The site posed a mixed chemical problem: a binder had to cover aromatic and aliphatic side chains on helices and loops while also accommodating the acidic and basic groups among them. The target was a cytoplasmic protein from the Terrabacteria group, possibly a single domain of it, and the binder was a nanobody. All structures and outcomes here were computed, and no affinity was measured.

Target sequence: MPDDVREAHAHCGLNRGELTQSSVCGCFHCCSIFGPTQIRDWIDPAPEMAKATGTQGRTARCPRCGIDSVIGDRSGYPITPDFLAKMRTYWF

Starting nanobody: EVQLVESGGGLVQAGGSLRLSCAASGSISSNNEMGWYRQAPGKQRVVVASIDSGGEPRYSNSVKGRFTISRDNAKNTVYLQMNSLKPEDTAVYYCWLWRGLGRTYWGQGTQVTVSS

This is the structural model for those sequences.
Amino acid sequence: MPDDVREAHAHCGLNRGELTQSSVCGCFHCCSIFGPTQIRDWIDPAPEMAKATGTQGRTARCPRCGIDSVIGDRSGYPITPDFLAKMRTYWF
Amino acid sequence: EVQLVESGGGLVQAGGSLRLSCAASGSISSNNEMGWYRQAPGKQRVVVASIDSGGEPRYSNSVKGRFTISRDNAKNTVYLQMNSLKPEDTAVYYCWLWRGLGRTYWGQGTQVTVSS
């Protein structure tokens, strides 16, 4: 359903809390599936602001491809190759 | 696609106030961050303030205590209330929106001029 794929995008930004509570995560750019502890890069849209305020980045970058297109199973959407590929087609 | 339209700029005397608005339209996810950068003549853009979709604001040190950022999620609009304006605040103010996927969207900019 295009609405599921469209709506799941809301979970790829500002998602540190949701991803750290997830059991499995996936990237819908490269379609890799991984555990949340494999996420090493967390970004902020205003990195100068994050540095000045001491805040952590709140959005994951995929540990394989580096794109901020990561969702977790806590989102309620399936973290499967098929669903990630459908998201890839719609968003990329 | 996302479009951003700024308004509210103008000429004001030092110590005065202005309120900037930026309305976003198009393909906007519920998880986003909006904010303001400014660019003074001959200088690079610098961050001013940001606010996430949950309403959490952040400010650069140069404007903290003088500027207030807020948003209306129903209208996808962000506001910047600028008080105690100084000539150093003179710049083009750019609205931006970030919704991930390697993209940040920018408005056309609105001029703010603070005379002494």

Numbering runs sequentially along each chain, with no antibody scheme. Mutations always refer to the binder, and each candidate was built from and compared with the best design so far.

The first candidate combined Y59R in CDR2 with G100Y in CDR3. Tyr59 had grazed target Met49 and Thr53, and Gly100 had brushed target Asp68. The pair was predicted to diminish binding. The model could not place this binder reliably, and neither mutation could be blamed alone.

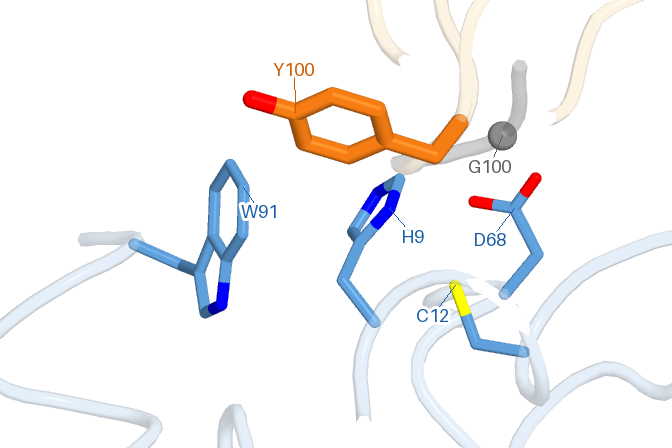
G100Y near target His9, Cys12, Asp68 and Trp91, with the old side chain gray, the new one orange and target residues blue. Dashes in these pictures mark polar contacts in a single prediction; the text follows the consensus of the predictions, so the two can differ.

R58E reversed a charge in CDR2. Binder Arg58 had formed a salt bridge with target Asp44, lain against Met49 and hydrogen-bonded to Thr55, although the target's own Arg58 was close. The candidate scored below the starting design. Its placement was uncertain, but an acid facing Asp44 would plausibly turn attraction into repulsion.

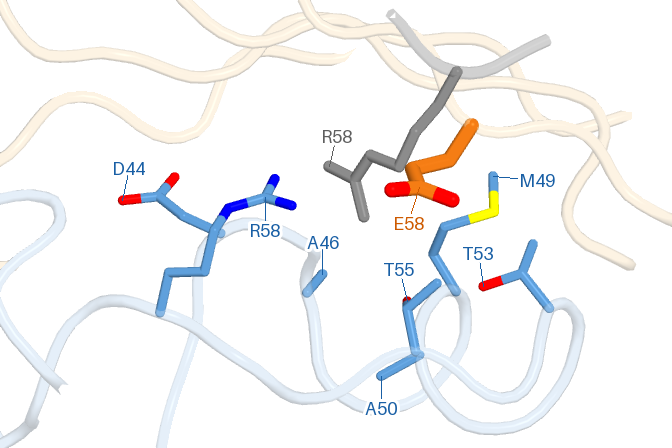
R58E with target Asp44, Met49, Thr55 and Arg58.

G100P replaced, on its own, the glycine beside target Asp68. This was predicted to boost binding greatly and was carried forward. Pro100 rested against the target's helical His9 and Ala10, and binder Arg99 gained a hydrogen bond to His9. The compact ring probably added nonpolar contact while stiffening CDR3, outweighing losses that included binder Leu101's backbone hydrogen bond to Asp68.

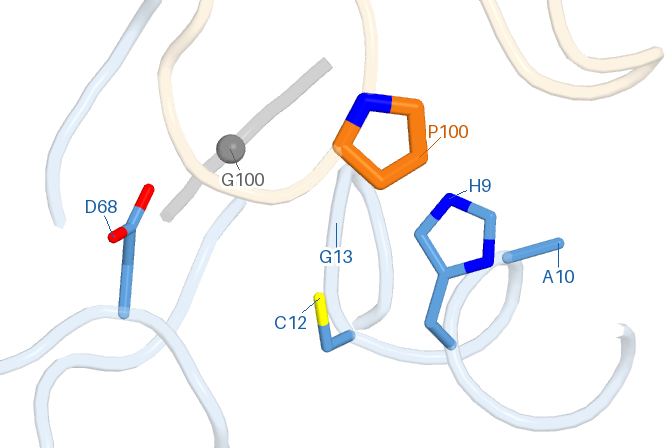
G100P with target His9, Ala10, Gly13 and Asp68.

R99E and G102S came together in CDR3, where Arg99 had hydrogen-bonded to target His9 and Gly102 had bonded through its backbone to target Asp68. The predicted effect was positive, and both were kept. Glu99 had no lasting partner, whereas Ser102 added a hydrogen bond to Asp68 and Pro100 reached target Gly13. A small hydroxyl suits a carboxylate, though the gain could not be assigned to either mutation.

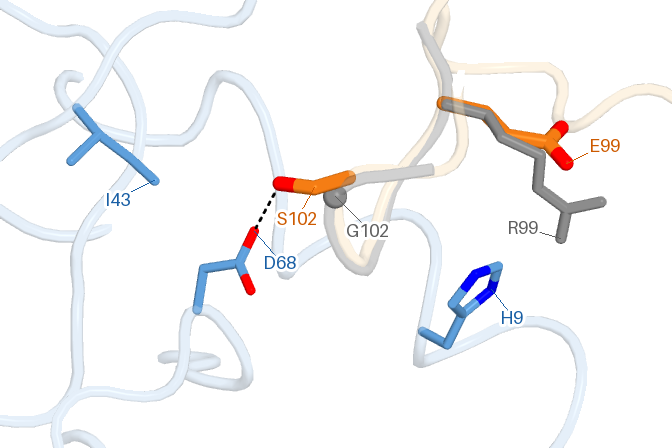
G102S and R99E with target His9, Ile43 and Asp68.

T104E altered a CDR3 threonine that had made no consistent contact with the target. By the model, this candidate was more likely to bind, and it became the best design so far. Glu104 only skimmed target Pro45, while Pro100 gained a backbone hydrogen bond to target His9 and contact with Cys12. Any benefit was perhaps indirect, since the glutamate's own contact explained little.

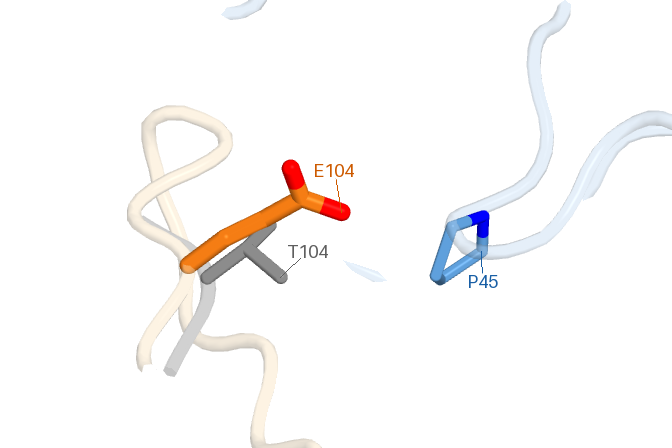
T104E beside target Pro45.

R58W put an aromatic ring in place of the binder arginine that paired with target Asp44 and lay on Met49. The mutation was predicted to be damaging. Trp58 hydrogen-bonded to the Met49 backbone and touched target Met49, Ala52 and Thr53, but this apparently did not repay the lost salt bridge.

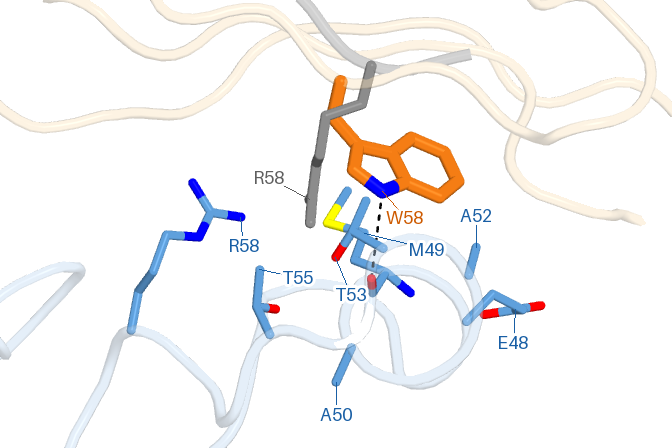
R58W with target Met49, Ala52, Thr53 and Arg58.

S29G in CDR1 was paired with W98S in CDR3. Ser29 had lightly touched target Ala10, while Trp98 had covered target Gly13, Leu14 and Pro45. The candidate scored far below the best design so far. No dependable arrangement emerged. Removing the large ring seemed the likelier cause, although the mutations were not separated.

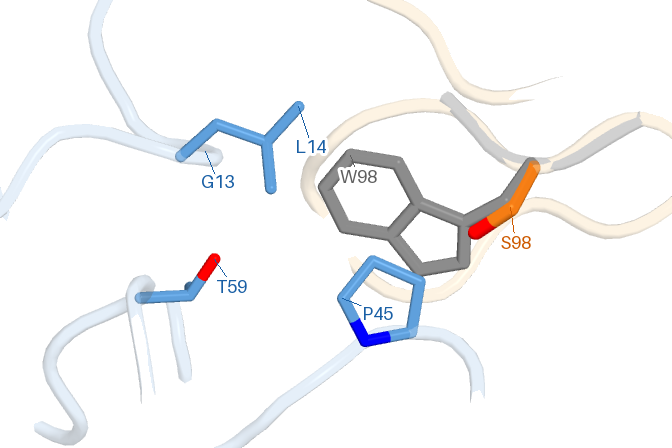
W98S with target Gly13, Leu14 and Pro45, the variant laid onto the earlier design's pose.

R58E returned alongside L101V. Binder Arg58 had paired with target Asp44, and Leu101 had nestled among target His9, Cys12, Phe28, Ser69, Trp91 and Phe92. Together they were predicted to diminish binding sharply. The model settled on no clear complex. R58E had already been unfavorable alone, and the shorter valine may also have underfilled this largely aromatic pocket.

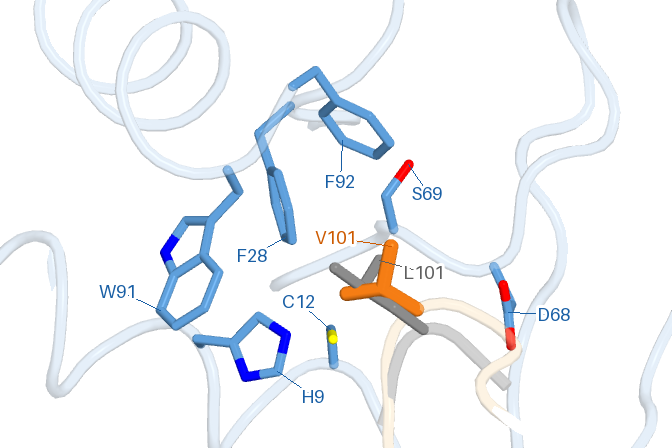
L101V with target His9, Cys12, Phe28, Ser69, Trp91 and Phe92.

D52L swapped the CDR2 aspartate that had formed a salt bridge with target Arg58 for a leucine. The predicted effect was strongly negative. Leu52 reached target Leu14, but binder Glu33 also lost its bridge to Arg58, and CDR3 contacts with target Phe92 and Asp68 were disturbed. A nonpolar contact seemed a poor substitute for the acids holding that arginine.

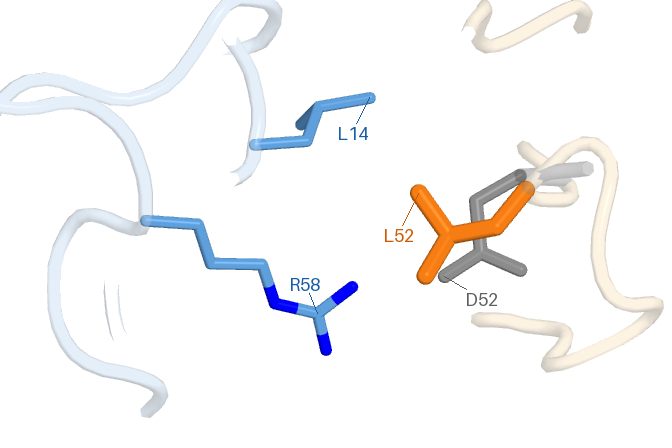
D52L with target Leu14 and Arg58.

S50E lengthened and charged a CDR2 serine that had just reached target Met49. The model rated this candidate much less likely to bind. Glu50 made only glancing contact with target Asp44, Pro45 and Arg58. It may have brought an unpaired charge too near Asp44, though these sparse contacts did not establish the cause.

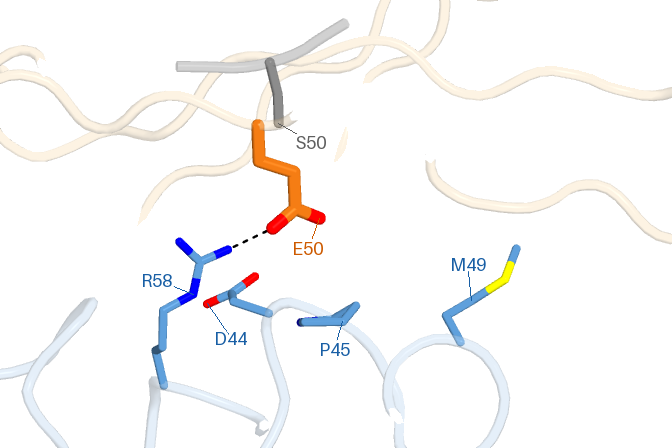
S50E with target Asp44, Pro45, Met49 and Arg58.

L101P changed the leucine seated against target His9, Phe28, Trp91, Phe92 and their neighbors. It was predicted to be highly damaging. Pro101 retained only His9, and binder Pro100 no longer rested against that histidine. Proline presumably lacked the reach to fill the pocket and may have bent the loop.

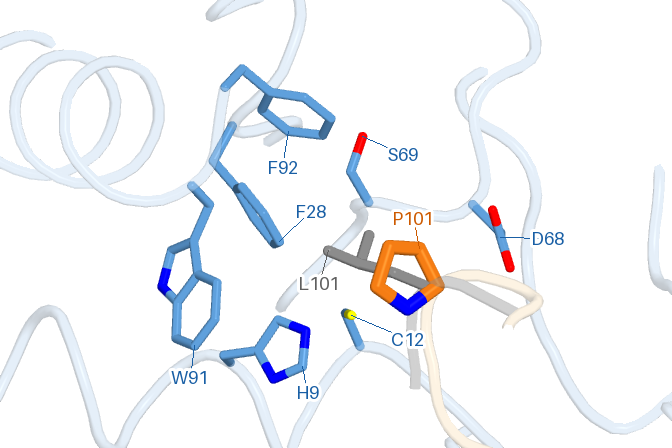
L101P with target His9, Phe28, Trp91 and Phe92.

W98F substituted a smaller aromatic ring for the tryptophan spanning target Gly13, Leu14 and Pro45. This scored below the best design so far. Phe98 kept only Pro45, and binder Trp96, Pro100 and Leu101 each lost an interaction. The full breadth of the indole was probably needed to bridge the two target loops.

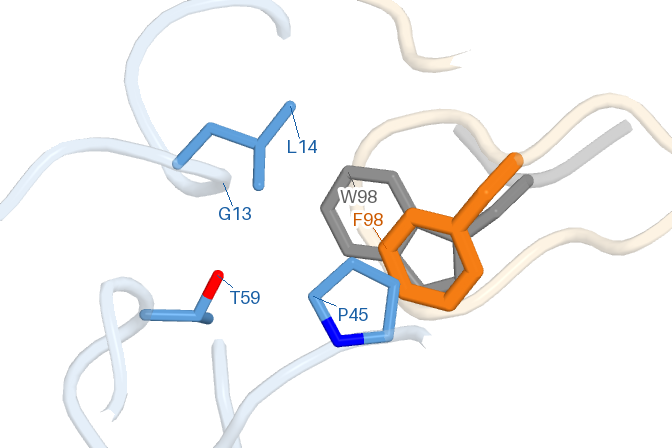
W98F with target Gly13, Leu14 and Pro45.

N31D in CDR1 accompanied P100S. Asn31 had hydrogen-bonded to the backbone of target Ala10 and Gly13, and Pro100 had lain along target His9, Ala10, Cys12 and Gly13. A large negative effect was predicted. Asp31 kept only faint contacts, and Ser100 offered just a hydrogen bond to His9. Losing the amide donor, the proline ring or both could have been responsible.

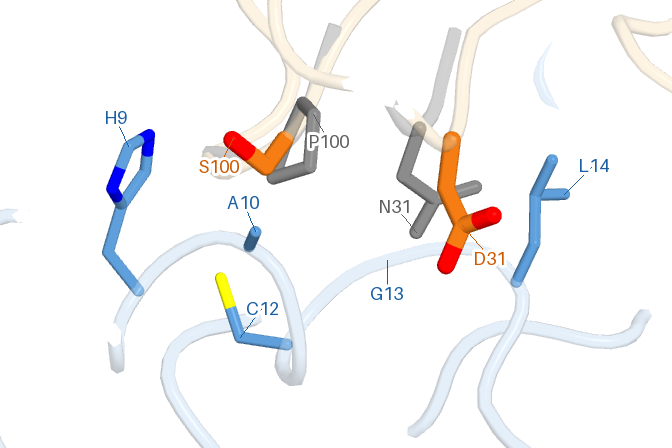
P100S and N31D with target His9, Ala10, Gly13 and Leu14.

P100D exchanged that same proline, fitted against target His9 through Gly13, for an acid. The candidate was far less likely to bind, by the model. Its position could not be resolved with confidence. A flexible, charged residue probably supplied neither the shape nor the nonpolar surface of the ring.

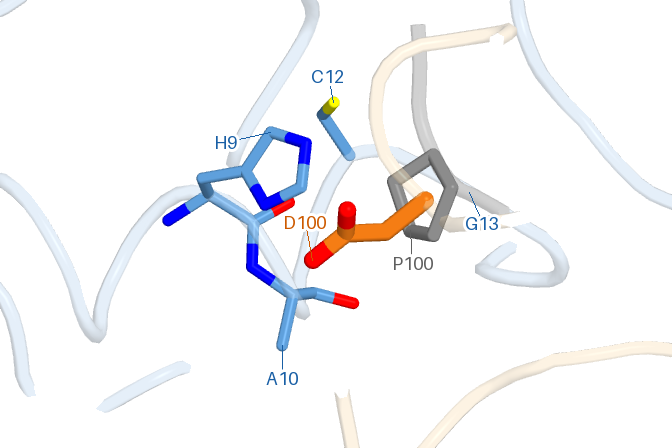
P100D with target His9, Ala10, Cys12 and Gly13, the variant laid onto the earlier design's pose.

N31R was combined with W96V in CDR3. Asn31 had bonded to the target backbone at Ala10 and Gly13, and Trp96 had leaned on target Pro45 and Ala46. The pair was predicted to diminish binding severely. Arg31 formed a salt bridge with target Asp44, Val96 had no stable contact, and binder Trp98 left Gly13 and Leu14. The binder appeared to have shifted, with neither mutation isolated as the cause.

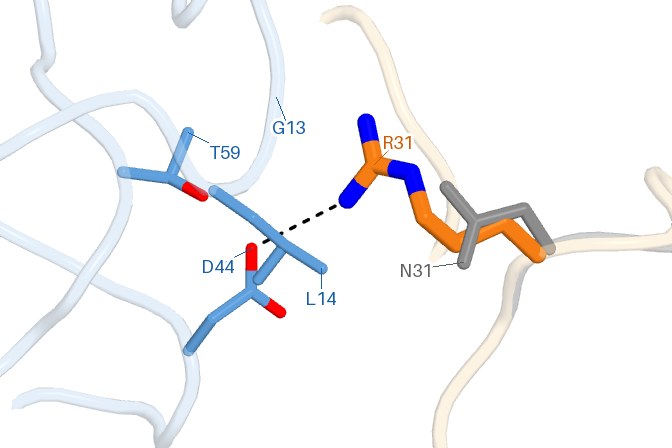
N31R with target Gly13, Leu14, Asp44 and Thr59, the old binder laid onto the new pose.

R58N placed a short, neutral amide where the binder's arginine had met target Asp44 and Met49. It scored far below the best design so far. Asn58 retained only the Met49 contact. As with glutamate and tryptophan, the missing positive partner for Asp44 was the likely cost.

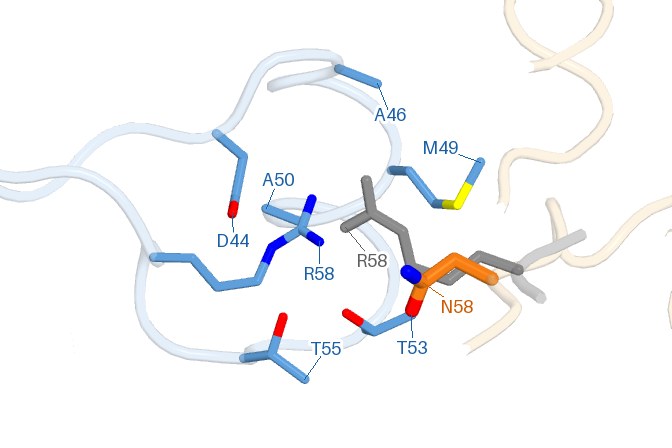
R58N with target Asp44, Met49, Thr55 and Arg58.

The best design overall carried R99E, G100P, G102S and T104E, all in CDR3. It scored far above the starting nanobody, and its predicted interface was confident.

Final nanobody: EVQLVESGGGLVQAGGSLRLSCAASGSISSNNEMGWYRQAPGKQRVVVASIDSGGEPRYSNSVKGRFTISRDNAKNTVYLQMNSLKPEDTAVYYCWLWEPLSREYWGQGTQVTVSS

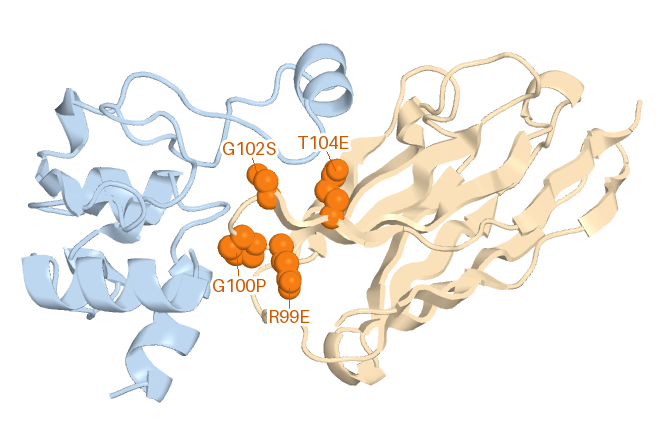
The whole final complex, with the target pale blue, the binder pale orange and side chains that differ from the start as orange spheres.

The predictions favored a binder with a rigid, compact proline at position 100 against target His9 and Ala10, followed by a leucine at 101 reaching into the pocket of Phe28, Trp91 and Phe92. They also favored a broad tryptophan at 98 across target Leu14 and Pro45. The charged region called for complementary partners: binder Arg58 for target Asp44, and binder Asp52, accompanied by Glu33, for target Arg58. Glu104 was predicted to be advantageous for unclear reasons. Binder Asn31 on the target backbone, Trp96 on Pro45 and Ala46, and Ser102 on Asp68 contributed contacts too, but those positions were only changed in pairs. The changes to avoid, by the model, were smaller side chains at 98 or 101, an acid at 50 or 100, and trading the salt bridges at 52 or 58 for nonpolar contact.